An arginine projecting from a helix marks this site on the target, a transposase IS110-like N-terminal domain-containing protein from Bacillota. Both chains of the starting antibody Fv gather around it. All structures and binding effects here are computed predictions, not laboratory measurements.

Target: MEILIERCCGLDVHKKSITACIITPKGKEIRSFETLTRRLVDLVDWIKSERCSHVAMESTGDYWKPIYNLLELEDVKPIVVNAQHIKAVPGEKRM

Starting Fv: VH: EVQLVQSGAEVKKPGASVKVSCKASGYTSSMAYSYWVRQAPGQGLEWIGEIDPVFDKINFNEKFKSRATLTVDTSTSTAYLELSSLRSEDTAVYYCARVLLQYYWGQGTLVTVSS VL: DIQMTQSPSSLSASVGDRVTITCKASQNVDTSLAWFQQKPGKAPKGLIRSAKVLLSGVPSRFSGSGSGTDFTLTISSLQPEDFATYYCQQYFSDEHTFGQGTKVEIK

A model of the two together, with the target as the first chain:
């Protein structure tokens, strides 16, 4: 059974950058952020402004943890997955 | 509930160094990111630099880059600013800030540089 | 570096007035702009981040707007406790910069 998620975000976290993709009924938008704590605030603000119900992020490496912590503080539901699961997030085939 | 407490006032001679501390309490280790600002008497705010130990990044105002050192001891939740080769124009109140979704400020540390 | 120019340098207004302070960046800073309030002898207090996001505990009479190079802080109904100097700060570039400040005096 496939559950439709209308507003979601996928994160690809690297040492120096974060590539974020938000998919909503109006379309897809991709932004890049420096891997800096002050830039994570901008990322969280964008995710919340789009009212994303789910955030999927790569489960490998250590840099996802600060993002996870910020999202939990803001009552966003982060899901930590590996890169293959990011593409298989329910209702989200392209991430 | 987050509280930042800075070290006490300092009086220094030109050419000396000063090290100001800024200890955080009541908040998680995710608030390790900090930056420093100073304010000379009767003047506006001047940004000195930032340190992000989570992502191993330090950036400076070019004016201070050769004389300033920023460190964080995450085990004690304490940030430090060291400024060397002090001049009389370095006389100012020095503030630390911890930034995540909010801004938390220390009370300020007066550094006076006089001959 | 990116220069931030505030207008006006100072103003006087009555309790209940709408107060507008502007901040102009010499280069695009997207929405990476914060506003601070500072009273004499006190540390700065954050009001707004990301150009328009009101910080916790800040009264709703404060609001921010703008993007790119032109930004505005608005106090919709000035209160006696709003006597202060206000600063904008860009954090878009690696070298952050403050505006020169705007002193708000209440008659």
């Amino acid at each position: 059974m496939e559950i439709l998620i209308e507003r979601c975000c996928g994160l690809d976290v690297h040492k120096k950058s974060i590539t974020a993709c938000i998919i909503t009924p109006k379309g897809k938008e991709i932004r890049s952020f420096e891997t800096l704590t002050r830039r994570l605030v901008d990322l969280v603000d964008w995710i919340k402004s789009e009212r994303c119900s789910h955030v999927a992020m790569e489960s490998t490496g250590d840099y996802w943890k600060p993002i996870y912590n910020l999202l939990e503080l803001e009552d966003v539901k982060p899901i930590v997955v590996n890169a293959q699961h990011i593409k298989a997030v329910p209702g989200e085939k392209r991430m | 509930e987050v509280q930042l407490v800075q070290s006490g006032a300092e009086v220094k001679k030109p050419g000396a160094s000063v090290k100001v501390s800024c200890k955080a309490s009541g908040y998680t280790s995710s608030m390790a990111y900090s930056y420093w600002v100073r304010q000379a008497p009767g003047q506006g705010l001047e940004w000195i630099g930032e340190i992000d130990p989570v992502f191993d990044k330090i950036n400076f105002n070019e004016k201070f880059k050769s004389r300033a050192t920023l460190t964080v001891d995450t085990s004690t939740s304490t940030a430090y600013l060291e400024l060397s080769s002090l001049r009389s124009e370095d006389t100012a109140v020095y503030y630390c800030a911890r930034v995540l979704l909010q801004y938390y400020w220390g009370q300020g540390t007066l550094v006076t540089v006089s001959s | 570096d990116i220069q931030m120019t505030q207008s006006p340098s100072s103003l006087s207004a009555s309790v209940g007035d709408r107060v507008t302070i502007t901040c102009k960046a010499s280069q695009n800073v997207d929405t990476s702009l914060a506003w601070f309030q500072q009273k004499p002898g006190k540390a700065p207090k954050g009001l707004i981040r990301s150009a328009k996001v009101l910080l916790s505990g800040v009264p709703s009479r404060f609001s921010g707007s703008g993007s790119g190079t032109d930004f505005t802080l608005t106090i919709s109904s000035l209160q006696p406790e709003d006597f202060a100097t206000y600063y904008c700060q860009q954090y878009f570039s690696d070298e952050h910069t403050f505006g020169q400040g705007t002193k708000v005096e209440i008659k």

Numbering is sequential along each chain. Antibody residues are marked heavy or light, and unmarked residues are the target's. Each variant is built on the template, the best design so far.

Heavy Asp52Asn removes the charge from a CDR-H2 residue that touches Leu36 and hydrogen-bonds to the side chain and backbone of Thr37. Swapped into the template, it severely impairs predicted binding. The asparagine finds no steady contact, and light-chain backbone bonds to Arg39 disappear. A carboxylate accepts hydrogen bonds better than an amide, which may be what Thr37 requires.

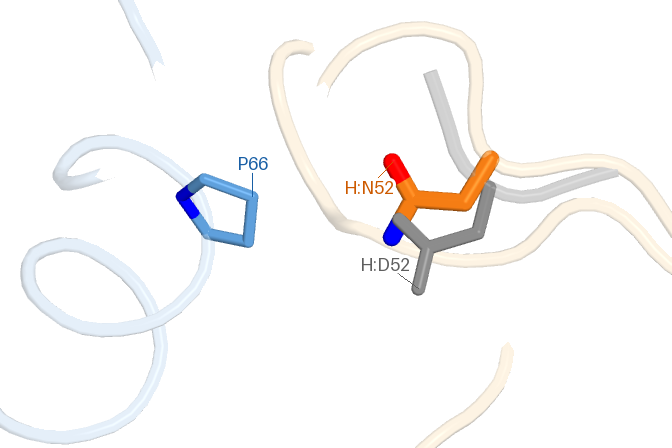
Heavy Asp52Asn near Pro66, with the old binder overlaid on the new pose, the old side chain gray, the new orange and the target blue. Only one of the repeated predictions is pictured each time, with dashes for its possible hydrogen bonds; some don't hold up in repeat predictions, and the text doesn't count them.

Heavy Phe55Tyr adds a hydroxyl to a ring lying against Thr35, Leu36, Thr37, Leu40 and Pro66. With this modification, predicted affinity holds steady. The tyrosine reaches Tyr63 and bonds to its backbone but leaves Thr37, perhaps an even trade. The template stays.

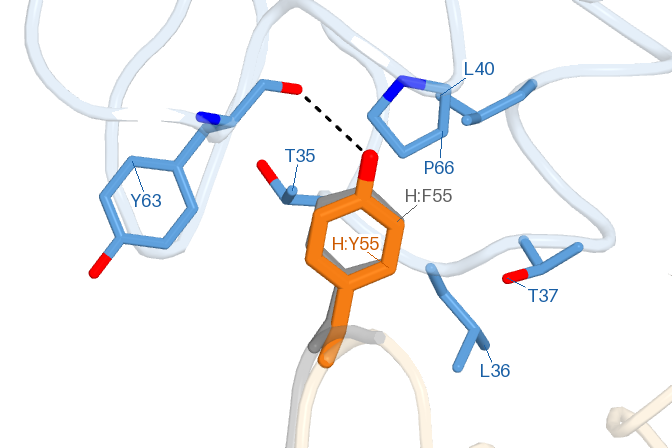
Heavy Phe55Tyr among Thr35, Leu36, Thr37, Leu40, Tyr63 and Pro66.

Heavy Leu101Phe enlarges a CDR-H3 residue touching Val41, Leu70 and Glu74. Against the template, the predicted advantage goes to the variant. The ring keeps Val41 and Glu74 and exchanges Leu70 for Val44, probably filling this largely nonpolar surface better. This becomes the template.

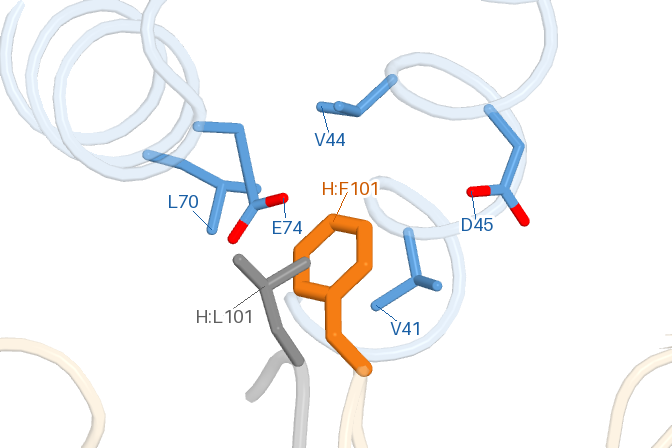
Heavy Leu101Phe beside Val41, Val44, Leu70 and Glu74.

Heavy Tyr33Asp+Phe55Asn replaces two rings, the first against Thr37 and Arg38, the second on the patch around Leu36. The computed call is that binding is flat. The aspartate keeps only Thr37, the asparagine bonds to the Thr35 backbone, and heavy Met31 gains Thr37 and Pro66. These additions may offset the lost packing. Neither substitution is kept.

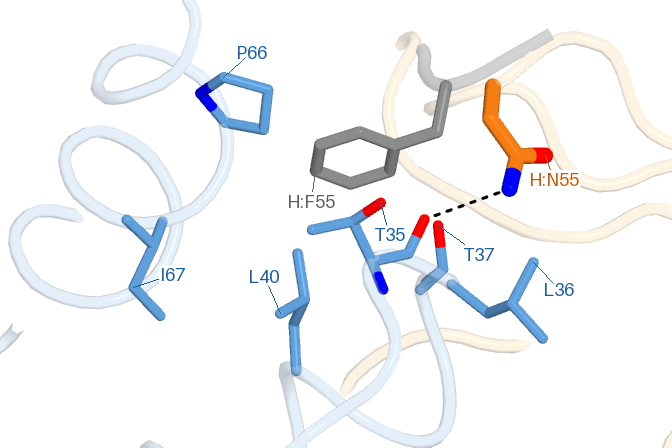
Heavy Phe55Asn with Thr35, Leu36, Thr37, Leu40 and Pro66.

Heavy Phe101Leu + light Phe92Gln removes the ring on Val41, Val44 and Glu74 and alters a residue whose backbone bonds to Arg39. Placed in the template, the pair impairs modelled binding. The glutamine preserves that backbone bond, while the leucine shifts from the valines to Leu70 and Leu73. Given its earlier benefit, losing heavy Phe101 is the likely cause.

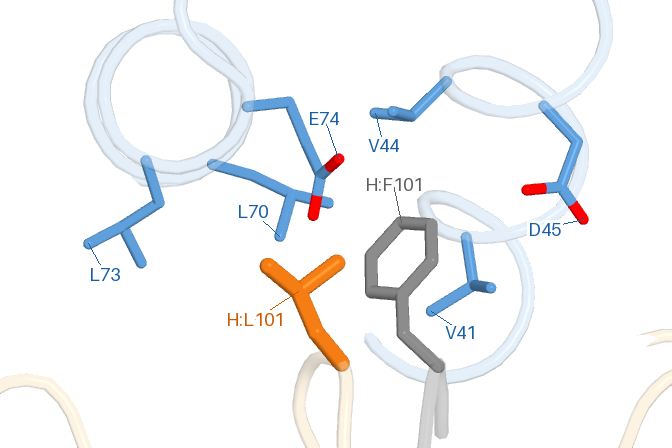
Heavy Phe101Leu with Val41, Val44, Leu70, Leu73 and Glu74.

Light Arg49Ile changes a framework residue that forms a salt bridge with Asp45. Through this substitution, predicted affinity falls steeply. Isoleucine only grazes Asp42 and offers this acidic stretch no positive charge, which probably explains the loss. Framework residues can be working parts of an interface.

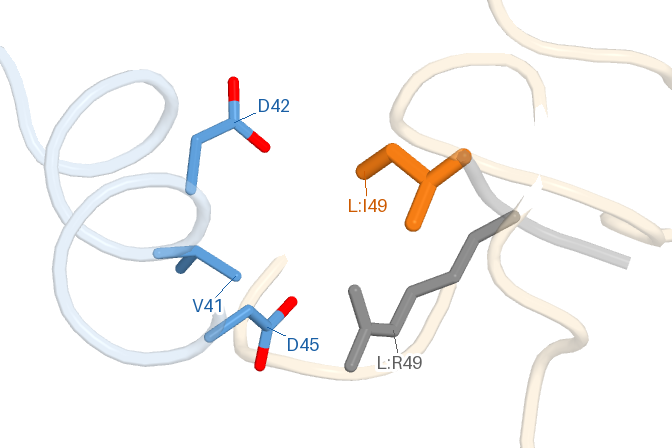
Light Arg49Ile near Val41, Asp42 and Asp45.

Heavy Val54Ala + light Arg49Ile trims a residue resting on Pro66 and again replaces the partner of Asp45. In predicted binding, the template has a large advantage. Alanine still reaches Pro66, but isoleucine merely brushes Val41 and Asp45. New packing by light Val53 and light Tyr91 apparently cannot replace the salt bridge.

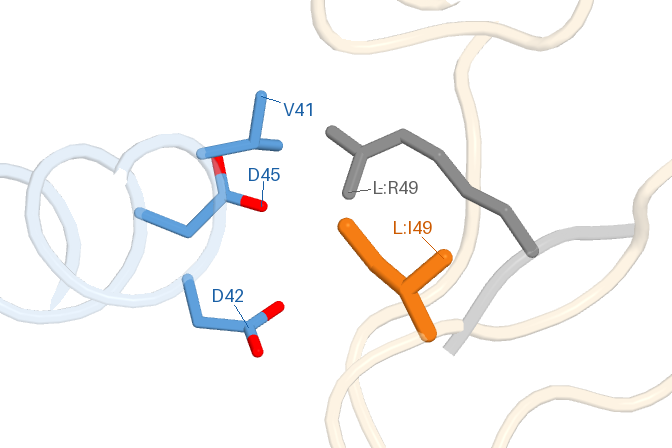
Light Arg49Ile in the paired variant, with Val41, Asp42 and Asp45.

Heavy Ser30Asp+Phe55Ile alters a serine that skims Leu73 and the ring spanning the Leu36 patch. The prediction is that binding is down. The aspartate has no lasting contact, the isoleucine retains only Leu36, and heavy Lys57 loses its bonds to Glu34 and Thr35. Unlike asparagine, isoleucine cannot offset lost packing with a side-chain hydrogen bond, though either substitution could be responsible.

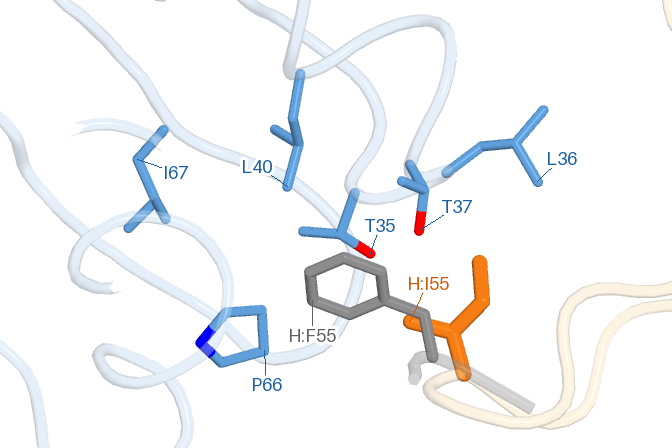
Heavy Phe55Ile with Thr35, Leu36, Thr37, Leu40 and Pro66.

Heavy Asp52Tyr puts a large ring in place of the carboxylate bonded to Thr37. Introduced into the template, it greatly weakens predicted binding. Tyrosine lies against Leu36, Thr37 and Pro66, but the hydrogen bonds are gone. As with asparagine, their loss seems decisive.

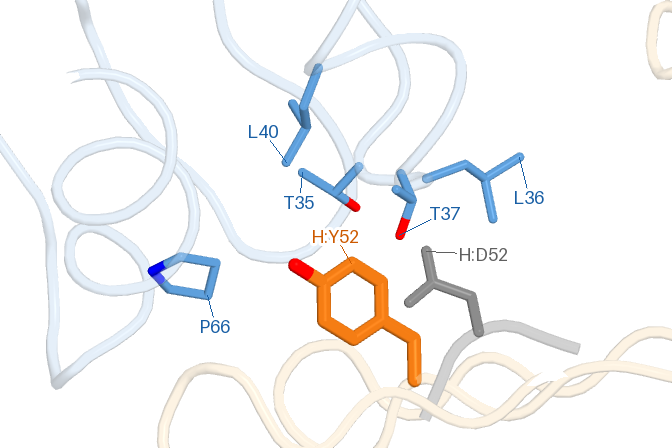
Heavy Asp52Tyr beside Leu36, Thr37 and Pro66.

Heavy Ser29Tyr+Phe101Leu enlarges a serine with no regular partner and shrinks the residue on Val41, Val44 and Glu74. So modified, the antibody falls in expected affinity. The tyrosine reaches Leu73, while the leucine trades Val44 for Leu70. Both returns to leucine lose Val44, suggesting that the ring's reach matters.

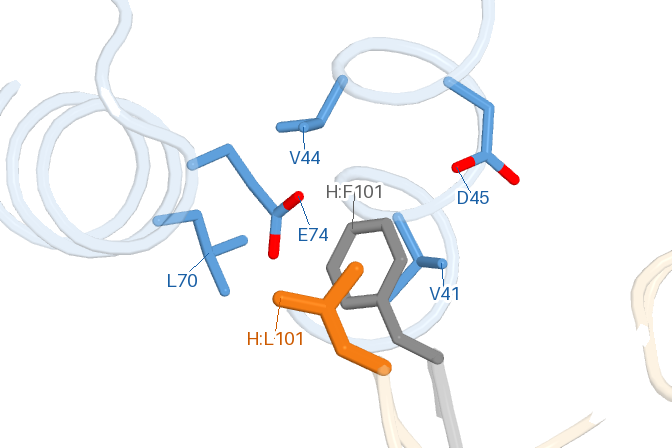
Heavy Phe101Leu with Val41, Val44, Leu70 and Glu74.

Heavy Phe55Tyr + light Ser93Thr revisits the ring on the Leu36 patch and adds a methyl group at the fringe of Arg38 and Arg39. Compared with the template, the variant wins on predicted binding. The tyrosine covers Thr35, Leu36, Leu40 and Pro66, and the threonine remains peripheral. The tyrosine alone is neutral in the starting design, so the threonine or the combination may matter, but the contacts do not show why. Both join the template.

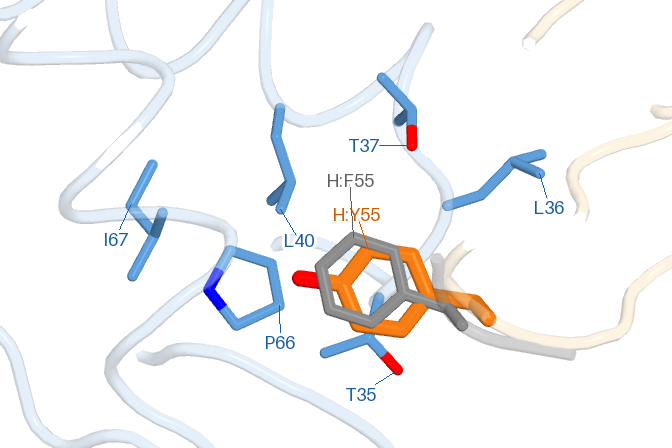
Heavy Phe55Tyr among Thr35, Leu36, Thr37, Leu40 and Pro66.

Heavy Asp52Pro+Val54Trp replaces the partner of Thr37 and the valine on Pro66. The computed verdict is that binding is far down. Proline makes no stable contact, tryptophan spreads over Thr35, Leu40 and Pro66, and the antibody sits differently. Lost bonds to Thr37 probably contribute, and loop strain or added bulk may too.

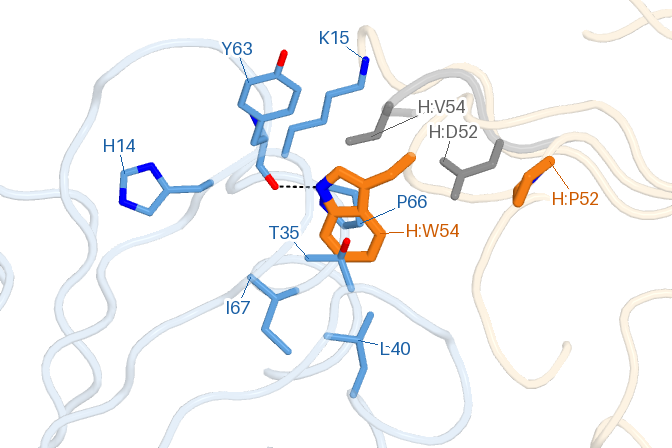
Heavy Asp52Pro+Val54Trp near Thr35, Leu40, Tyr63 and Pro66, with the old binder overlaid on the new pose.

Light Thr31Val exchanges a hydroxyl for a methyl at a CDR-L1 position without a steady target contact. Swapped in, it leaves predicted binding about the same. Valine also stays clear of the target, consistent with that result, and the template is unchanged.

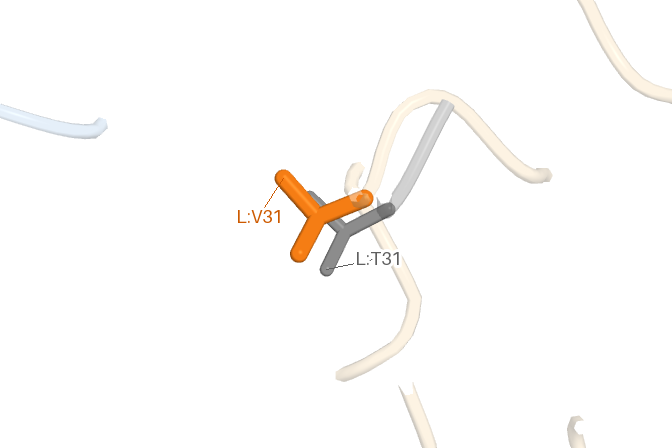
Light Thr31Val, with no target residue near enough to draw.

Heavy Val54Thr makes the opposite exchange against Pro66. With this change, modelled affinity holds level. The similarly shaped threonine keeps the contact, so some polarity seems tolerated. The template retains valine.

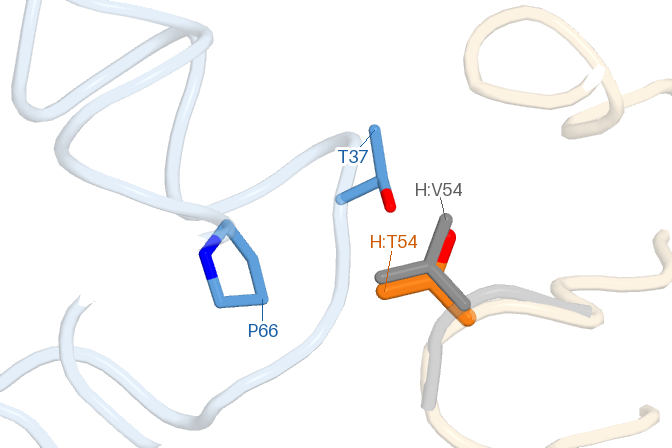
Heavy Val54Thr beside Thr37 and Pro66.

Heavy Tyr55Met+Leu100Phe puts a flexible chain on the Leu36 patch and enlarges a leucine touching Thr37 and Val41. The predicted comparison strongly favors the template. Methionine keeps the tyrosine's partners, but phenylalanine scarcely reaches Val41. A poor fit at heavy position 100 is plausible, although the pair does not isolate it.

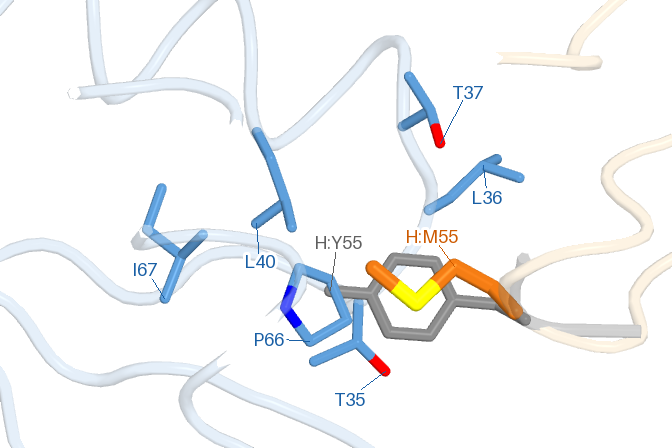
Heavy Tyr55Met with Thr35, Leu36, Leu40 and Pro66.

Light Tyr91Trp enlarges a CDR-L3 residue whose backbone bonds to Arg38. Here predicted binding is flat. Tryptophan adds contact with Asp42 and preserves the backbone bond, which probably depends little on which ring is attached. It is not carried forward.

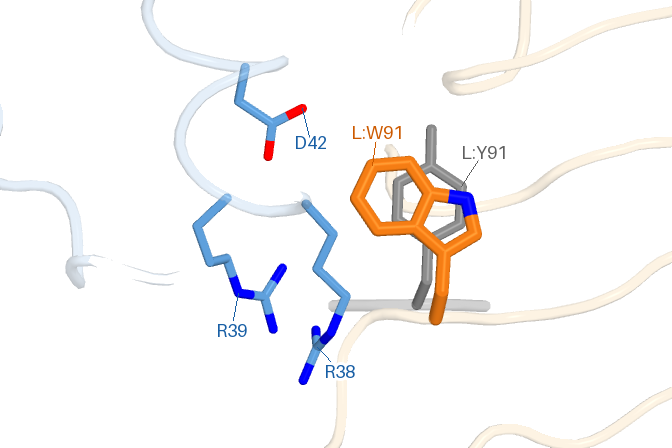
Light Tyr91Trp near Arg38, Arg39 and Asp42.

Heavy Thr28Ile + light Thr31Val replaces two threonines, neither in steady contact with the target. Added to the template, the pair boosts predicted binding. The valine now meets Asp42, and heavy Met31 gains Pro66 and Asn69, though the isoleucine has no partner. Since the valine alone is neutral, the isoleucine seems needed, perhaps acting indirectly through the shape of CDR-H1. This becomes the template.

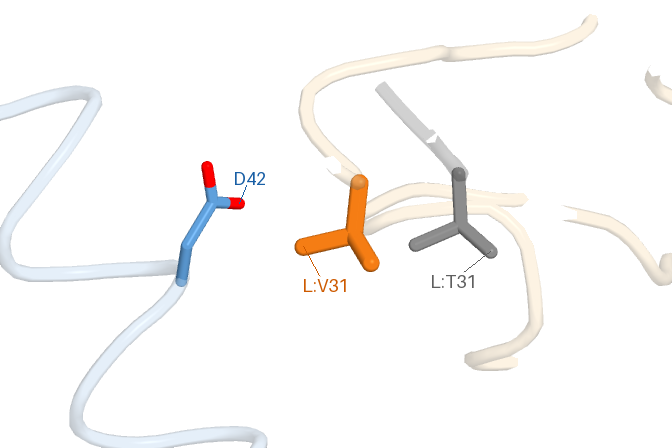
Light Thr31Val beside Asp42.

Heavy Leu100Phe + light Ser50Ile changes a leucine on Val41 and Leu70 and a serine hydrogen-bonded to Asp42 and Asp45. Through these substitutions, expected affinity drops sharply. The phenylalanine keeps the leucine's partners and adds Leu73, while the isoleucine touches Asp42 and Trp46 without the hydrogen bonds. Depriving the aspartates of a donor is probably costly. The ring may also disturb its neighbors, since heavy Met31 and heavy Val54 leave Pro66.

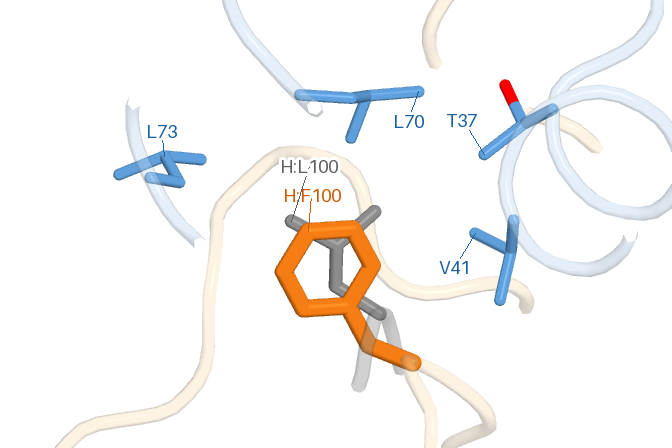
Heavy Leu100Phe with Thr37, Val41, Leu70 and Leu73.

The best design overall carries heavy Thr28Ile+Phe55Tyr+Leu101Phe and light Thr31Val+Ser93Thr. It is predicted to bind far better than the start, with a confidently modelled interface.

Final Fv: VH: EVQLVQSGAEVKKPGASVKVSCKASGYISSMAYSYWVRQAPGQGLEWIGEIDPVYDKINFNEKFKSRATLTVDTSTSTAYLELSSLRSEDTAVYYCARVLFQYYWGQGTLVTVSS VL: DIQMTQSPSSLSASVGDRVTITCKASQNVDVSLAWFQQKPGKAPKGLIRSAKVLLSGVPSRFSGSGSGTDFTLTISSLQPEDFATYYCQQYFTDEHTFGQGTKVEIK

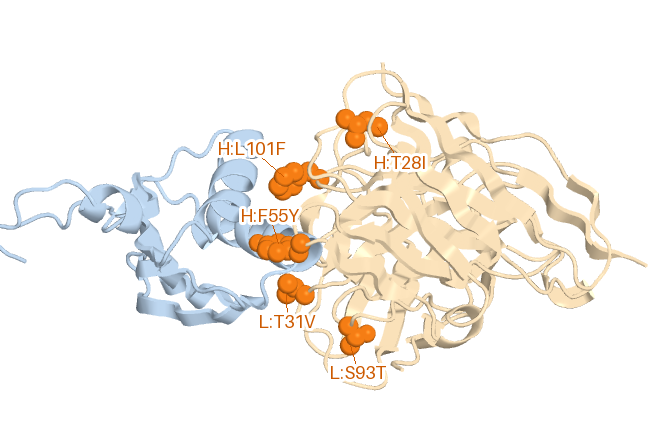
The final complex, with the target pale blue, the binder pale orange and side chains that differ from the start as orange spheres.

The predictions favor a binder that preserves its polar anchors: aspartate at heavy 52 for Thr37, arginine at light 49 for Asp45 and, less certainly, serine at light 50 for Asp42 and Asp45. In the best design, Arg38 forms salt bridges with heavy Glu50 and light Asp94, though no variant tests these positions.

Around those anchors, the predictions favor phenylalanine over leucine at heavy 101, against Val41 and Val44. An aromatic ring at heavy 55 suits the Leu36 patch, although asparagine is tolerated in one pairing. Small changes at the rim appear to help in combination. The things to avoid are trading a polar anchor for nonpolar bulk, neutralizing heavy Asp52 and, on the evidence of paired substitutions only, placing phenylalanine at heavy 100.